Q: The binder covers a patch of loops, with a little helix and strand, on a DUF5675 domain-containing protein from Gammaproteobacteria.

The target is: MLTLYRKYFPDRTESELTMPDGTKICFLERPDLNNIPFKSCIPEGVYIVDRDYTGQHQFYRLRDVEGRTDIEIHLANYVHQLAGCLAPCMKIVDGVGINSEAAMDILLEWFGDSSWILEITHELD

The starting 70-residue minibinder is: QSLHEEAKEFLENIDKKSQEEWAEMLRKIYKKEGMDPGRIENIIREAKGYPELFKEFLKEVLEDYLKYFQ

Folding the sequences together gives this model.
């Protein structure tokens, strides 16, 4: 199980995941708006993540997200490109994700076609 | 007319547009940005169930597009 630590901003959420070898990748998400469809990031909790073979970019999807459908981990650099999904990136600068492809490649190297468990929580101030 | 100019004009008149016109504008933006076509249609399908939220979401998308893209 890997743990994603969120930091909430009014217009976005920036998150960090540390891989088992200490490699850090970021995630860009929508702001927390109480799980409102397409406008909000998803609720904190523990999710099973499956390899997603649909679409053009071969990425991951989260199982059984309360009140949501099609919550994926997919390539994106800007919050407006997200409708509740999570975008891996190597770095976030002024709310913009950098090198989403490189961060996705790290996830694919670690998990490949395997399902994995993701805990989403926040950092205590 | 560039997509940037079209998006700016659309945003100024968004309250005068139909839900179908909102969906088509969102398609244009997301297609330009390289989003997977299936994901675009899934977003539109869900958004059509929440018309007031759809308008606010599209405003947000257009504002960000205009901010980051020329």
């Amino acid at each position: 199980m890997l743990t994603l630590y969120r930091k909430y901003f009014p217009d976005r959420t920036e998150s960090e995941l540390t891989m088992p070898d200490g490699t850090k990748i970021c995630f860009l998400e929508r702001p927390d708006l109480n799980n409102i469809p397409f406008k909000s990031c998803i609720p904190e909790g523990v999710y099973i993540v499956d390899r997603d073979y649909t679409g053009q970019h071969q990425f991951y999807r989260l199982r059984d997200v309360e009140g949501r459908t099609d919550i994926e981990i997919h390539l994106a650099n800007y919050v407006h490109q997200l409708a509740g999904c999570l975008a891996p990136c190597m770095k976030i600068v002024d709310g913009v994700g950098i090198n989403s492809e490189a961060a996705m490649d790290i996830l694919l190297e670690w998990f490949g076609d395997s399902s994995w468990i993701l805990e989403i929580t926040h950092e205590l101030d | 007319q560039s997509l940037h100019e079209e998006a700016k004009e659309f945003l100024e008149n968004i309250d005068k547009k139909s839900q179908e016109e909102w969906a088509e504008m969102l398609r244009k933006i997301y297609k330009k940005e390289g989003m997977d076509p299936g994901r675009i249609e899934n977003i539109i399908r869900e958004a059509k169930g929440y018309p007031e939220l759809f308008k606010e979401f599209l405003k947000e998308v257009l504002e960000d597009y205009l901010k980051y893209f020329q």

What lies on that surface?

A: The target offers nonpolar Ile36, Pro37 and Phe38 near Arg30 and Lys39, acidic Asp70 and Glu72, and a stretch containing Tyr78, His80 and Gln81. All structures here are predicted, and every binding outcome is computed from their interfaces, not measured.

Q: Binder Leu53, in helix 4, rests against target Phe38 and Lys39. What does Leu53 to Ile do?

A: Predicted affinity holds about level, so the starting design stays. Ile touches target Ile36 and Lys39, apparently trading one nonpolar contact for another.

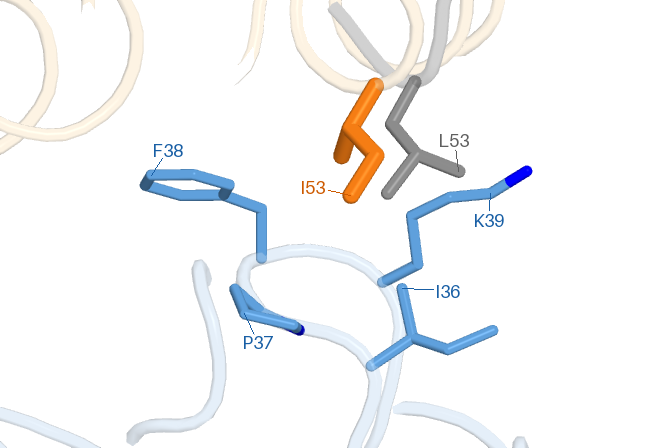
Leu53 to Ile beside target Ile36, Phe38 and Lys39, with the old side chain gray, the new orange and target residues blue. In every panel, a dashed line is a polar contact in that particular model; the text goes by what most predictions agree on, which may be fewer bonds.

Q: Next come Asp36 to Asn, Glu46 to Ala and Leu53 to Phe. The old residues respectively graze target Gly55 and Gln56, touch Pro37 and Phe38, and touch Phe38 and Lys39.

A: Predicted affinity falls sharply. Asn meets target Gln56, Ala keeps only Phe38, and Phe shifts to Ile36. Thinner coverage around target Phe38 may be responsible.

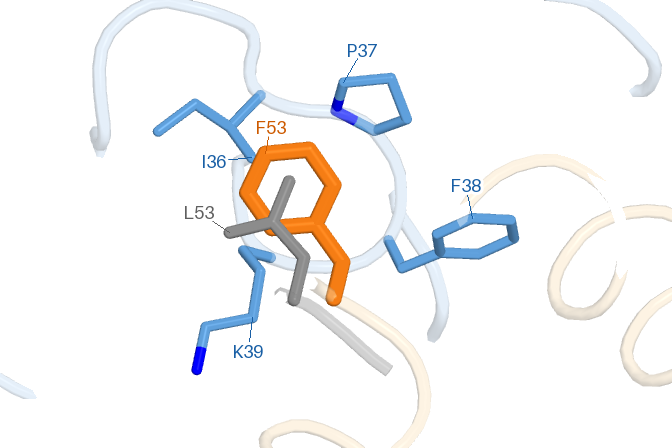
Leu53 to Phe beside target Ile36, Phe38 and Lys39.

Q: What about Arg39 to Tyr, Glu56 to Ser and Phe57 to Ser? Arg39 salt-bridges target Glu72 and touches His74, Glu56 brushes Lys39, and Phe57 lies against Arg30, Phe38 and Lys39.

A: The combination is predicted to diminish binding. Tyr hydrogen-bonds to target His74 and nearby backbone, and Ser56 to Lys39, but Ser57 hardly reaches anything. The new bonds may not repay the lost aromatic packing.

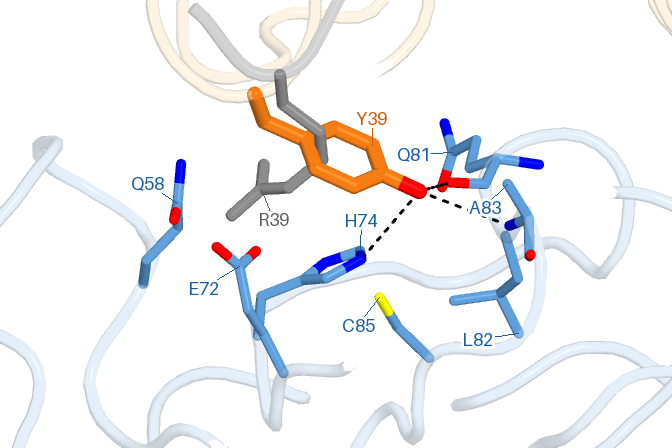
Arg39 to Tyr among target Glu72, His74, Gln81 and Ala83.

Q: Binder Tyr68, in helix 4, contacts target Tyr78 and Val96. How does Tyr68 to Gln fare?

A: Predicted affinity falls. Gln keeps target Tyr78 but loses Val96, suggesting that a broad ring covers this nonpolar spot better.

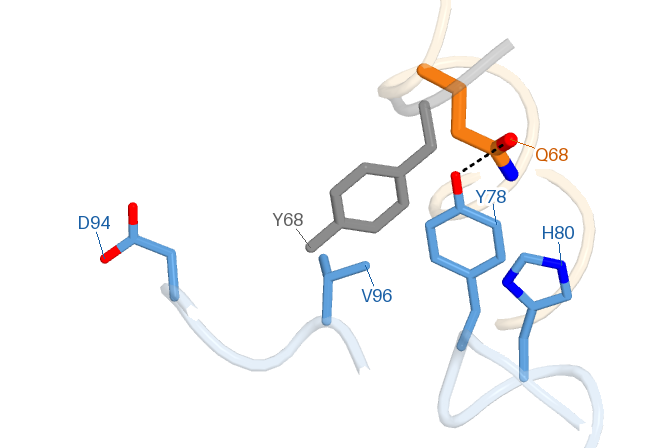
Tyr68 to Gln near target Tyr78 and Val96.

Q: And Tyr65 to Phe, at a helix 4 position that only grazes target His80?

A: Removing the hydroxyl is predicted to boost binding, making this the best design so far. Phe still just grazes His80, so direct contacts don't explain it. Elsewhere, binder Tyr30 gains target Gln81 and binder Ile43 gains Phe38, perhaps through subtle reseating.

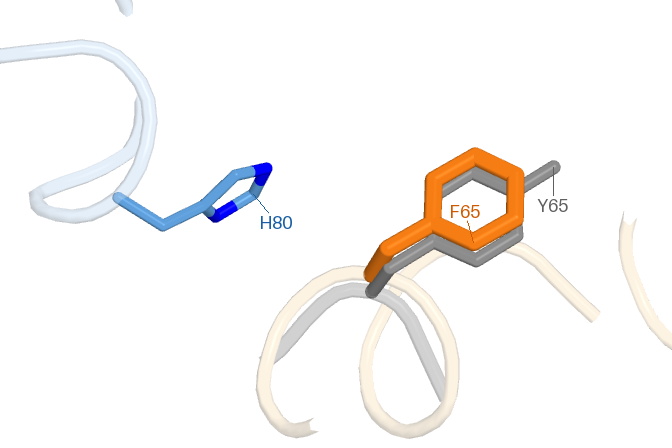
Tyr65 to Phe near target His80.

Q: On that design, consider Tyr30 to Asn with Glu60 to Asn. Tyr30 hydrogen-bonds to target His80's backbone and touches Gln81, while Glu60 salt-bridges target Arg30 and Lys39.

A: Predicted affinity hardly moves, and neither mutation is kept. Asn30 has no lasting contact, while Asn60 hydrogen-bonds to target Arg30. The original contacts seem dispensable in this setting.

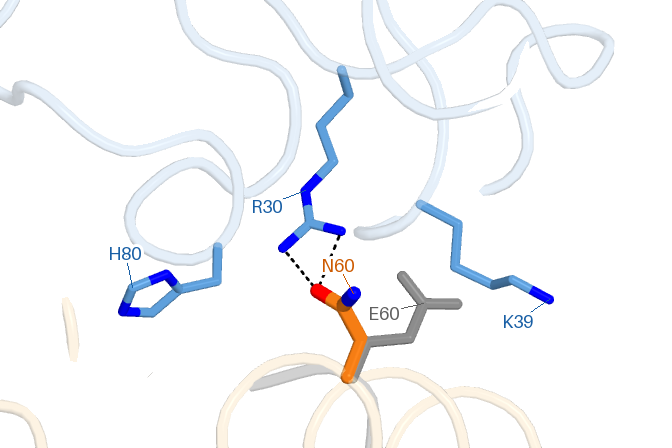
Glu60 to Asn near target Arg30 and Lys39.

Q: Binder Glu33, in helix 2, hydrogen-bonds to target His80 and Gln81. What follows from Glu33 to Tyr?

A: Predicted affinity falls steeply, and the new residue cannot be placed reliably. A bulky ring probably cannot reproduce the carboxylate's hydrogen bonds.

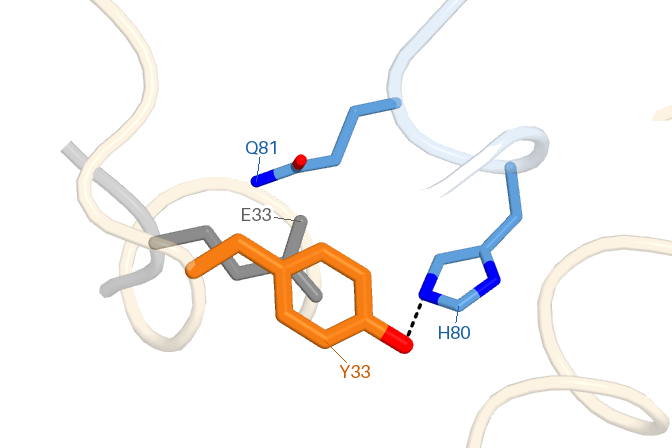
Glu33 to Tyr near target His80 and Gln81.

Q: The next step pairs Met35 to Leu with Glu56 to Lys. Met35, in a loop, touches target Gln81, and Glu56 now salt-bridges target Lys39.

A: The pair is predicted to diminish binding greatly. Leu keeps target Gln81, but Lys56 loses the bridge. Placing lysine near lysine is a plausible cost, though Leu may contribute.

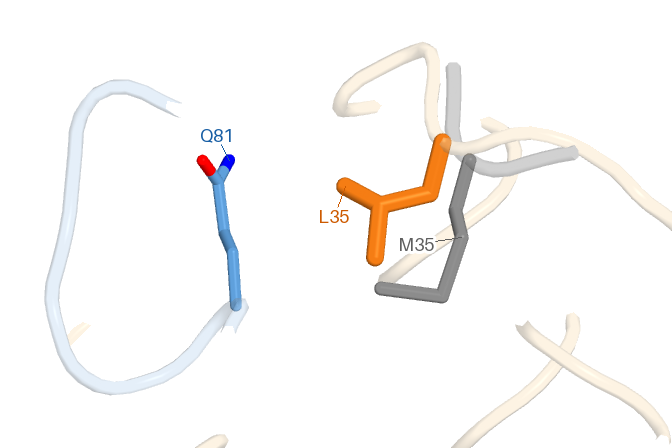
Met35 to Leu beside target Gln81.

Q: What about Met35 to Tyr alone, at that same contact with target Gln81?

A: Predicted affinity falls a long way. Tyr still touches Gln81, and binder Asp36 gains a hydrogen bond to target His57's backbone, so the contacts offer no explanation. The ring may be too bulky.

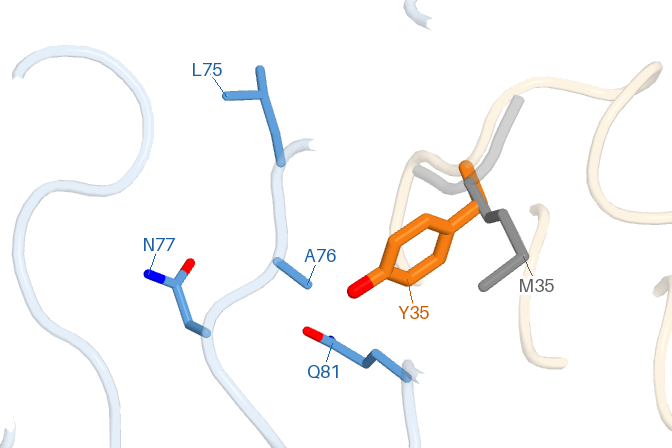
Met35 to Tyr near target Leu75, Asn77 and Gln81.

Q: Now take Met35 to Ile with Arg39 to Ile. Met35 touches target Gln81, while Arg39, in helix 3, bridges to Glu72 and touches His74.

A: Predicted affinity rises, and both enter the best design so far. Ile35 keeps target Gln81, Ile39 lies against Glu72 and His74, and binder Phe54 gains Phe38. Compact packing may outweigh the salt bridge, though neither mutation can be credited separately.

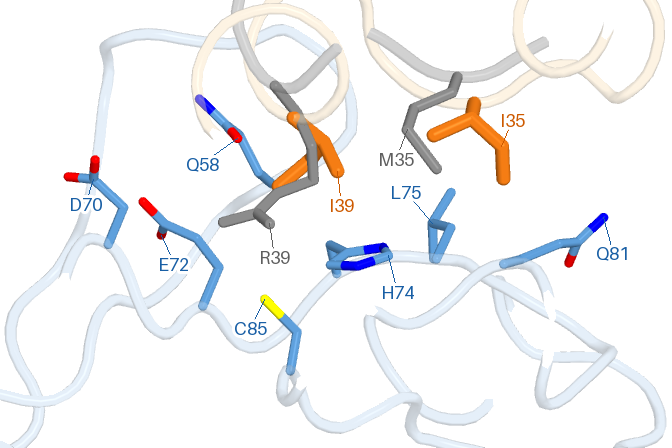
Arg39 to Ile and Met35 to Ile near target Glu72, His74 and Gln81.

Q: From there, what of Arg45 to Tyr and Phe57 to Met? Arg45 salt-bridges target Asp70, and Phe57 nestles among target Arg30, Phe38, Leu82 and Ala83.

A: A large fall in affinity is predicted. Tyr finds no stable partner, and Met retains only target Phe38. Losing either the charge pair or the ring's broad reach could account for it.

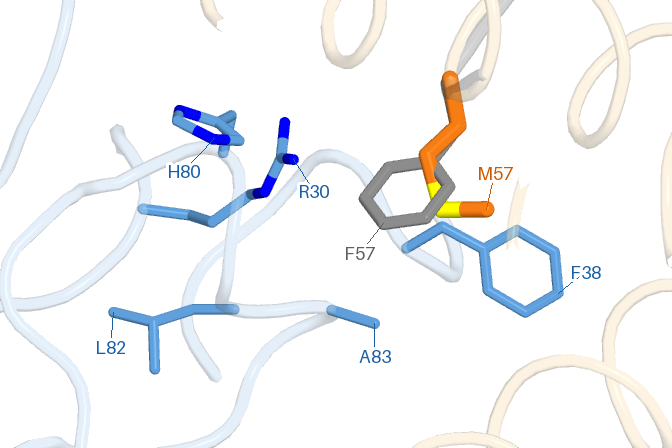
Phe57 to Met among target Arg30, Phe38, Leu82 and Ala83.

Q: Binder Asn42, in helix 3, touches target Asp70. Does Asn42 to Lys change anything?

A: Predicted affinity is essentially unchanged, so Asn stays. Lys bridges to target Asp52 and Glu72 and hydrogen-bonds to Thr54, but repulsion from nearby target Arg61 may offset that.

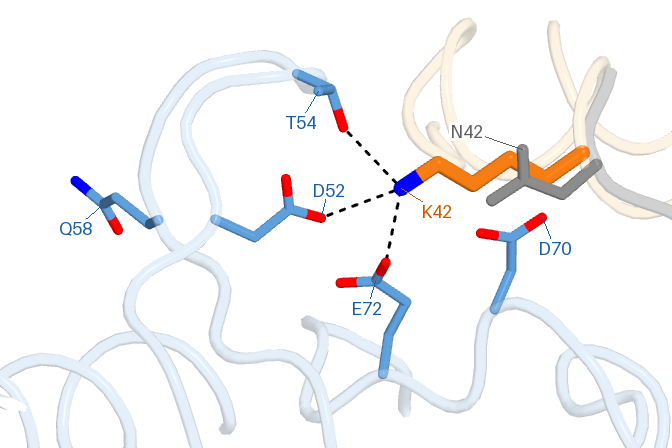
Asn42 to Lys near target Asp52, Thr54, Asp70 and Glu72.

Q: How about Tyr30 to Arg with Phe54 to Leu? Tyr30 contacts target His80 and Gln81, and Phe54 touches target Phe38.

A: Together they are predicted to diminish binding severely. Neither new residue has a dependable modelled position, leaving the cause unclear. Since Asn was tolerated at binder position 30, losing Tyr alone seems an insufficient explanation.

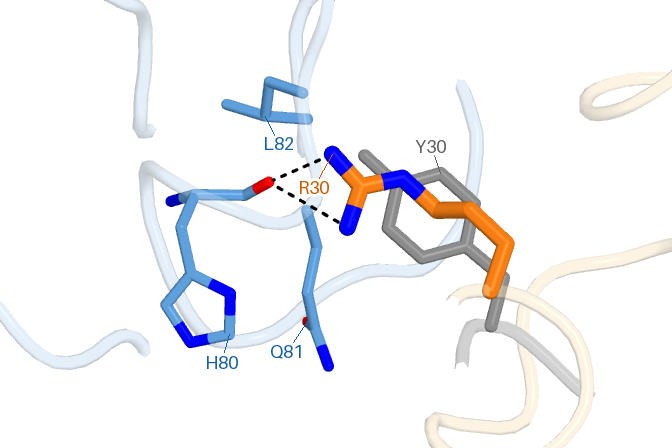
Tyr30 to Arg near target His80 and Gln81.

Q: And Phe54 to Tyr with Phe69 to His, where the old rings touch target Phe38 and Tyr78 respectively?

A: Predicted affinity falls. Both replacements only skim those partners, hinting that more polar rings suit these contacts less well.

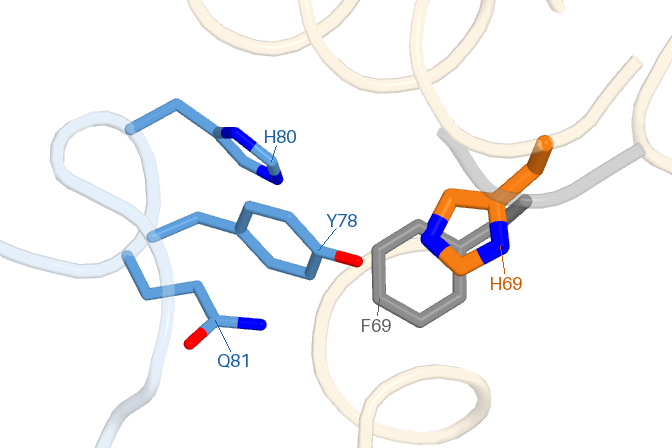
Phe69 to His near target Tyr78 and His80.

Q: Another step combines Tyr30 to Thr, Arg45 to Ala and Tyr50 to Thr. The old residues respectively contact target His80 and Gln81, bridge to Asp70, and cover Pro37 and Phe38.

A: Predicted affinity falls heavily. Thr30 and Ala45 make no persistent contact, and Thr50 merely brushes target Phe38. Shortening them all probably strips away too much interface.

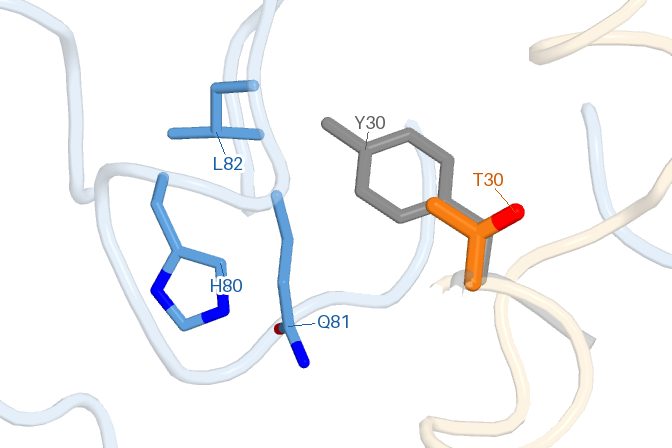
Tyr30 to Thr near target His80 and Gln81.

Q: What happens with Ile44 to Val, Leu53 to Ile and Asp64 to Gly? Ile44 has no regular target contact, Leu53 now touches target Ile36, Pro37 and Phe38, and Asp64 touches His80.

A: They are predicted to boost binding, and all join the best design so far. Val stays off the interface, Ile53 exchanges target Phe38 for Lys39, and Gly scarcely meets His80. Binder Glu46 gains a hydrogen bond to target Thr69, and binder Tyr68 regains Val96. Ile53 alone was neutral earlier, so the gain may depend on its companions or the changed background.

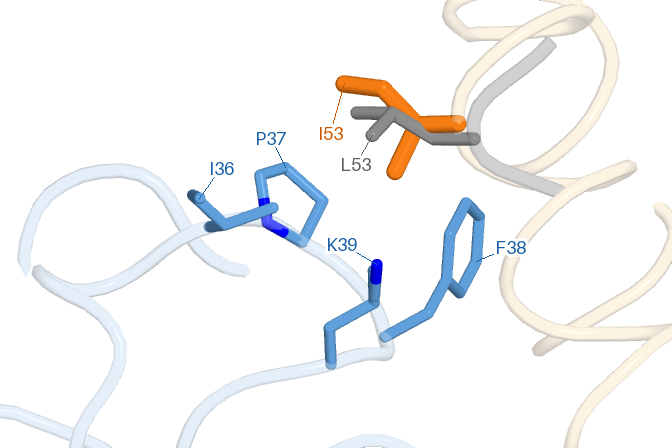
Leu53 to Ile beside target Ile36, Pro37, Phe38 and Lys39.

Q: On that design, take Ile39 to Arg, Phe57 to Arg and Phe69 to Trp. The old residues respectively touch target Glu72 and His74, sit among Arg30, Phe38, Leu82 and Ala83, and meet Tyr78 and His80.

A: Predicted affinity falls drastically. Arg39 hydrogen-bonds to target His74, and Trp only grazes Tyr78. Arg57 bonds to target backbone but brings positive charge close to target Arg30, a likely penalty.

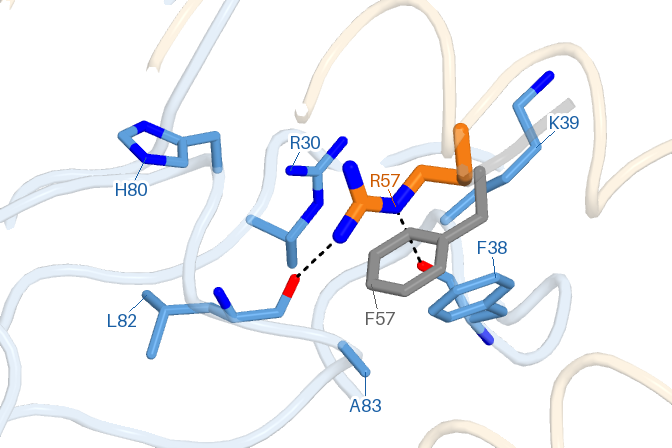
Phe57 to Arg among target Arg30, Phe38, Lys39 and Leu82.

Q: What does Asn42 to Phe do at the contact with target Asp70?

A: Predicted affinity stays about the same, and Asn remains. Phe spreads across target Thr54, Asp70 and Glu72, but binder Glu46 loses its bond to target Thr69, perhaps cancelling any gain.

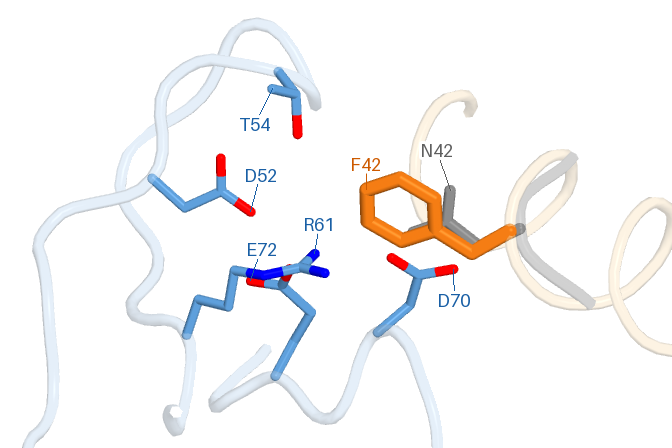
Asn42 to Phe near target Thr54, Asp70 and Glu72.

Q: Which design is best overall?

A: The one carrying Met35 to Ile, Arg39 to Ile, Ile44 to Val, Leu53 to Ile, Asp64 to Gly and Tyr65 to Phe. Its predicted affinity is far above the start's, and its interface is confidently modelled.

Its sequence is: QSLHEEAKEFLENIDKKSQEEWAEMLRKIYKKEGIDPGIIENIVREAKGYPEIFKEFLKEVLEGFLKYFQ

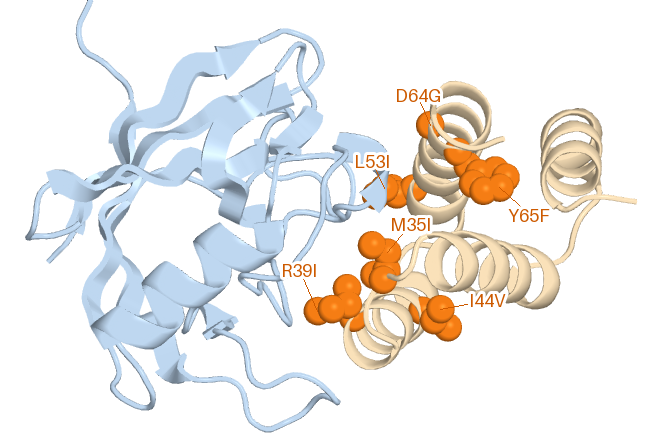
The final complex, with the target pale blue, the binder pale orange and side chains that differ from the start as orange spheres.

Q: What does this target want from a binder?

A: The predictions favor aromatic cover around target Phe38 from binder Tyr50, Phe54 and Phe57, and against target Tyr78 from binder Tyr68 and Phe69. They favor binder Glu33 hydrogen-bonding to target His80 and Gln81, isoleucines at binder positions 35 and 39, and Phe at 65. Binder Arg45 opposite target Asp70 and Glu56 near target Lys39 also look worth keeping. Of these, only positions 33, 35, 65 and 68 were changed alone, so the rest is less certain. Binder position 42 tolerates varied side chains without predicted gain.

The predictions disfavor tyrosine at binder positions 33 or 35 and Gln at 68. More tentatively, they argue against replacing Phe57 or placing positive charge near target Arg30 and Lys39.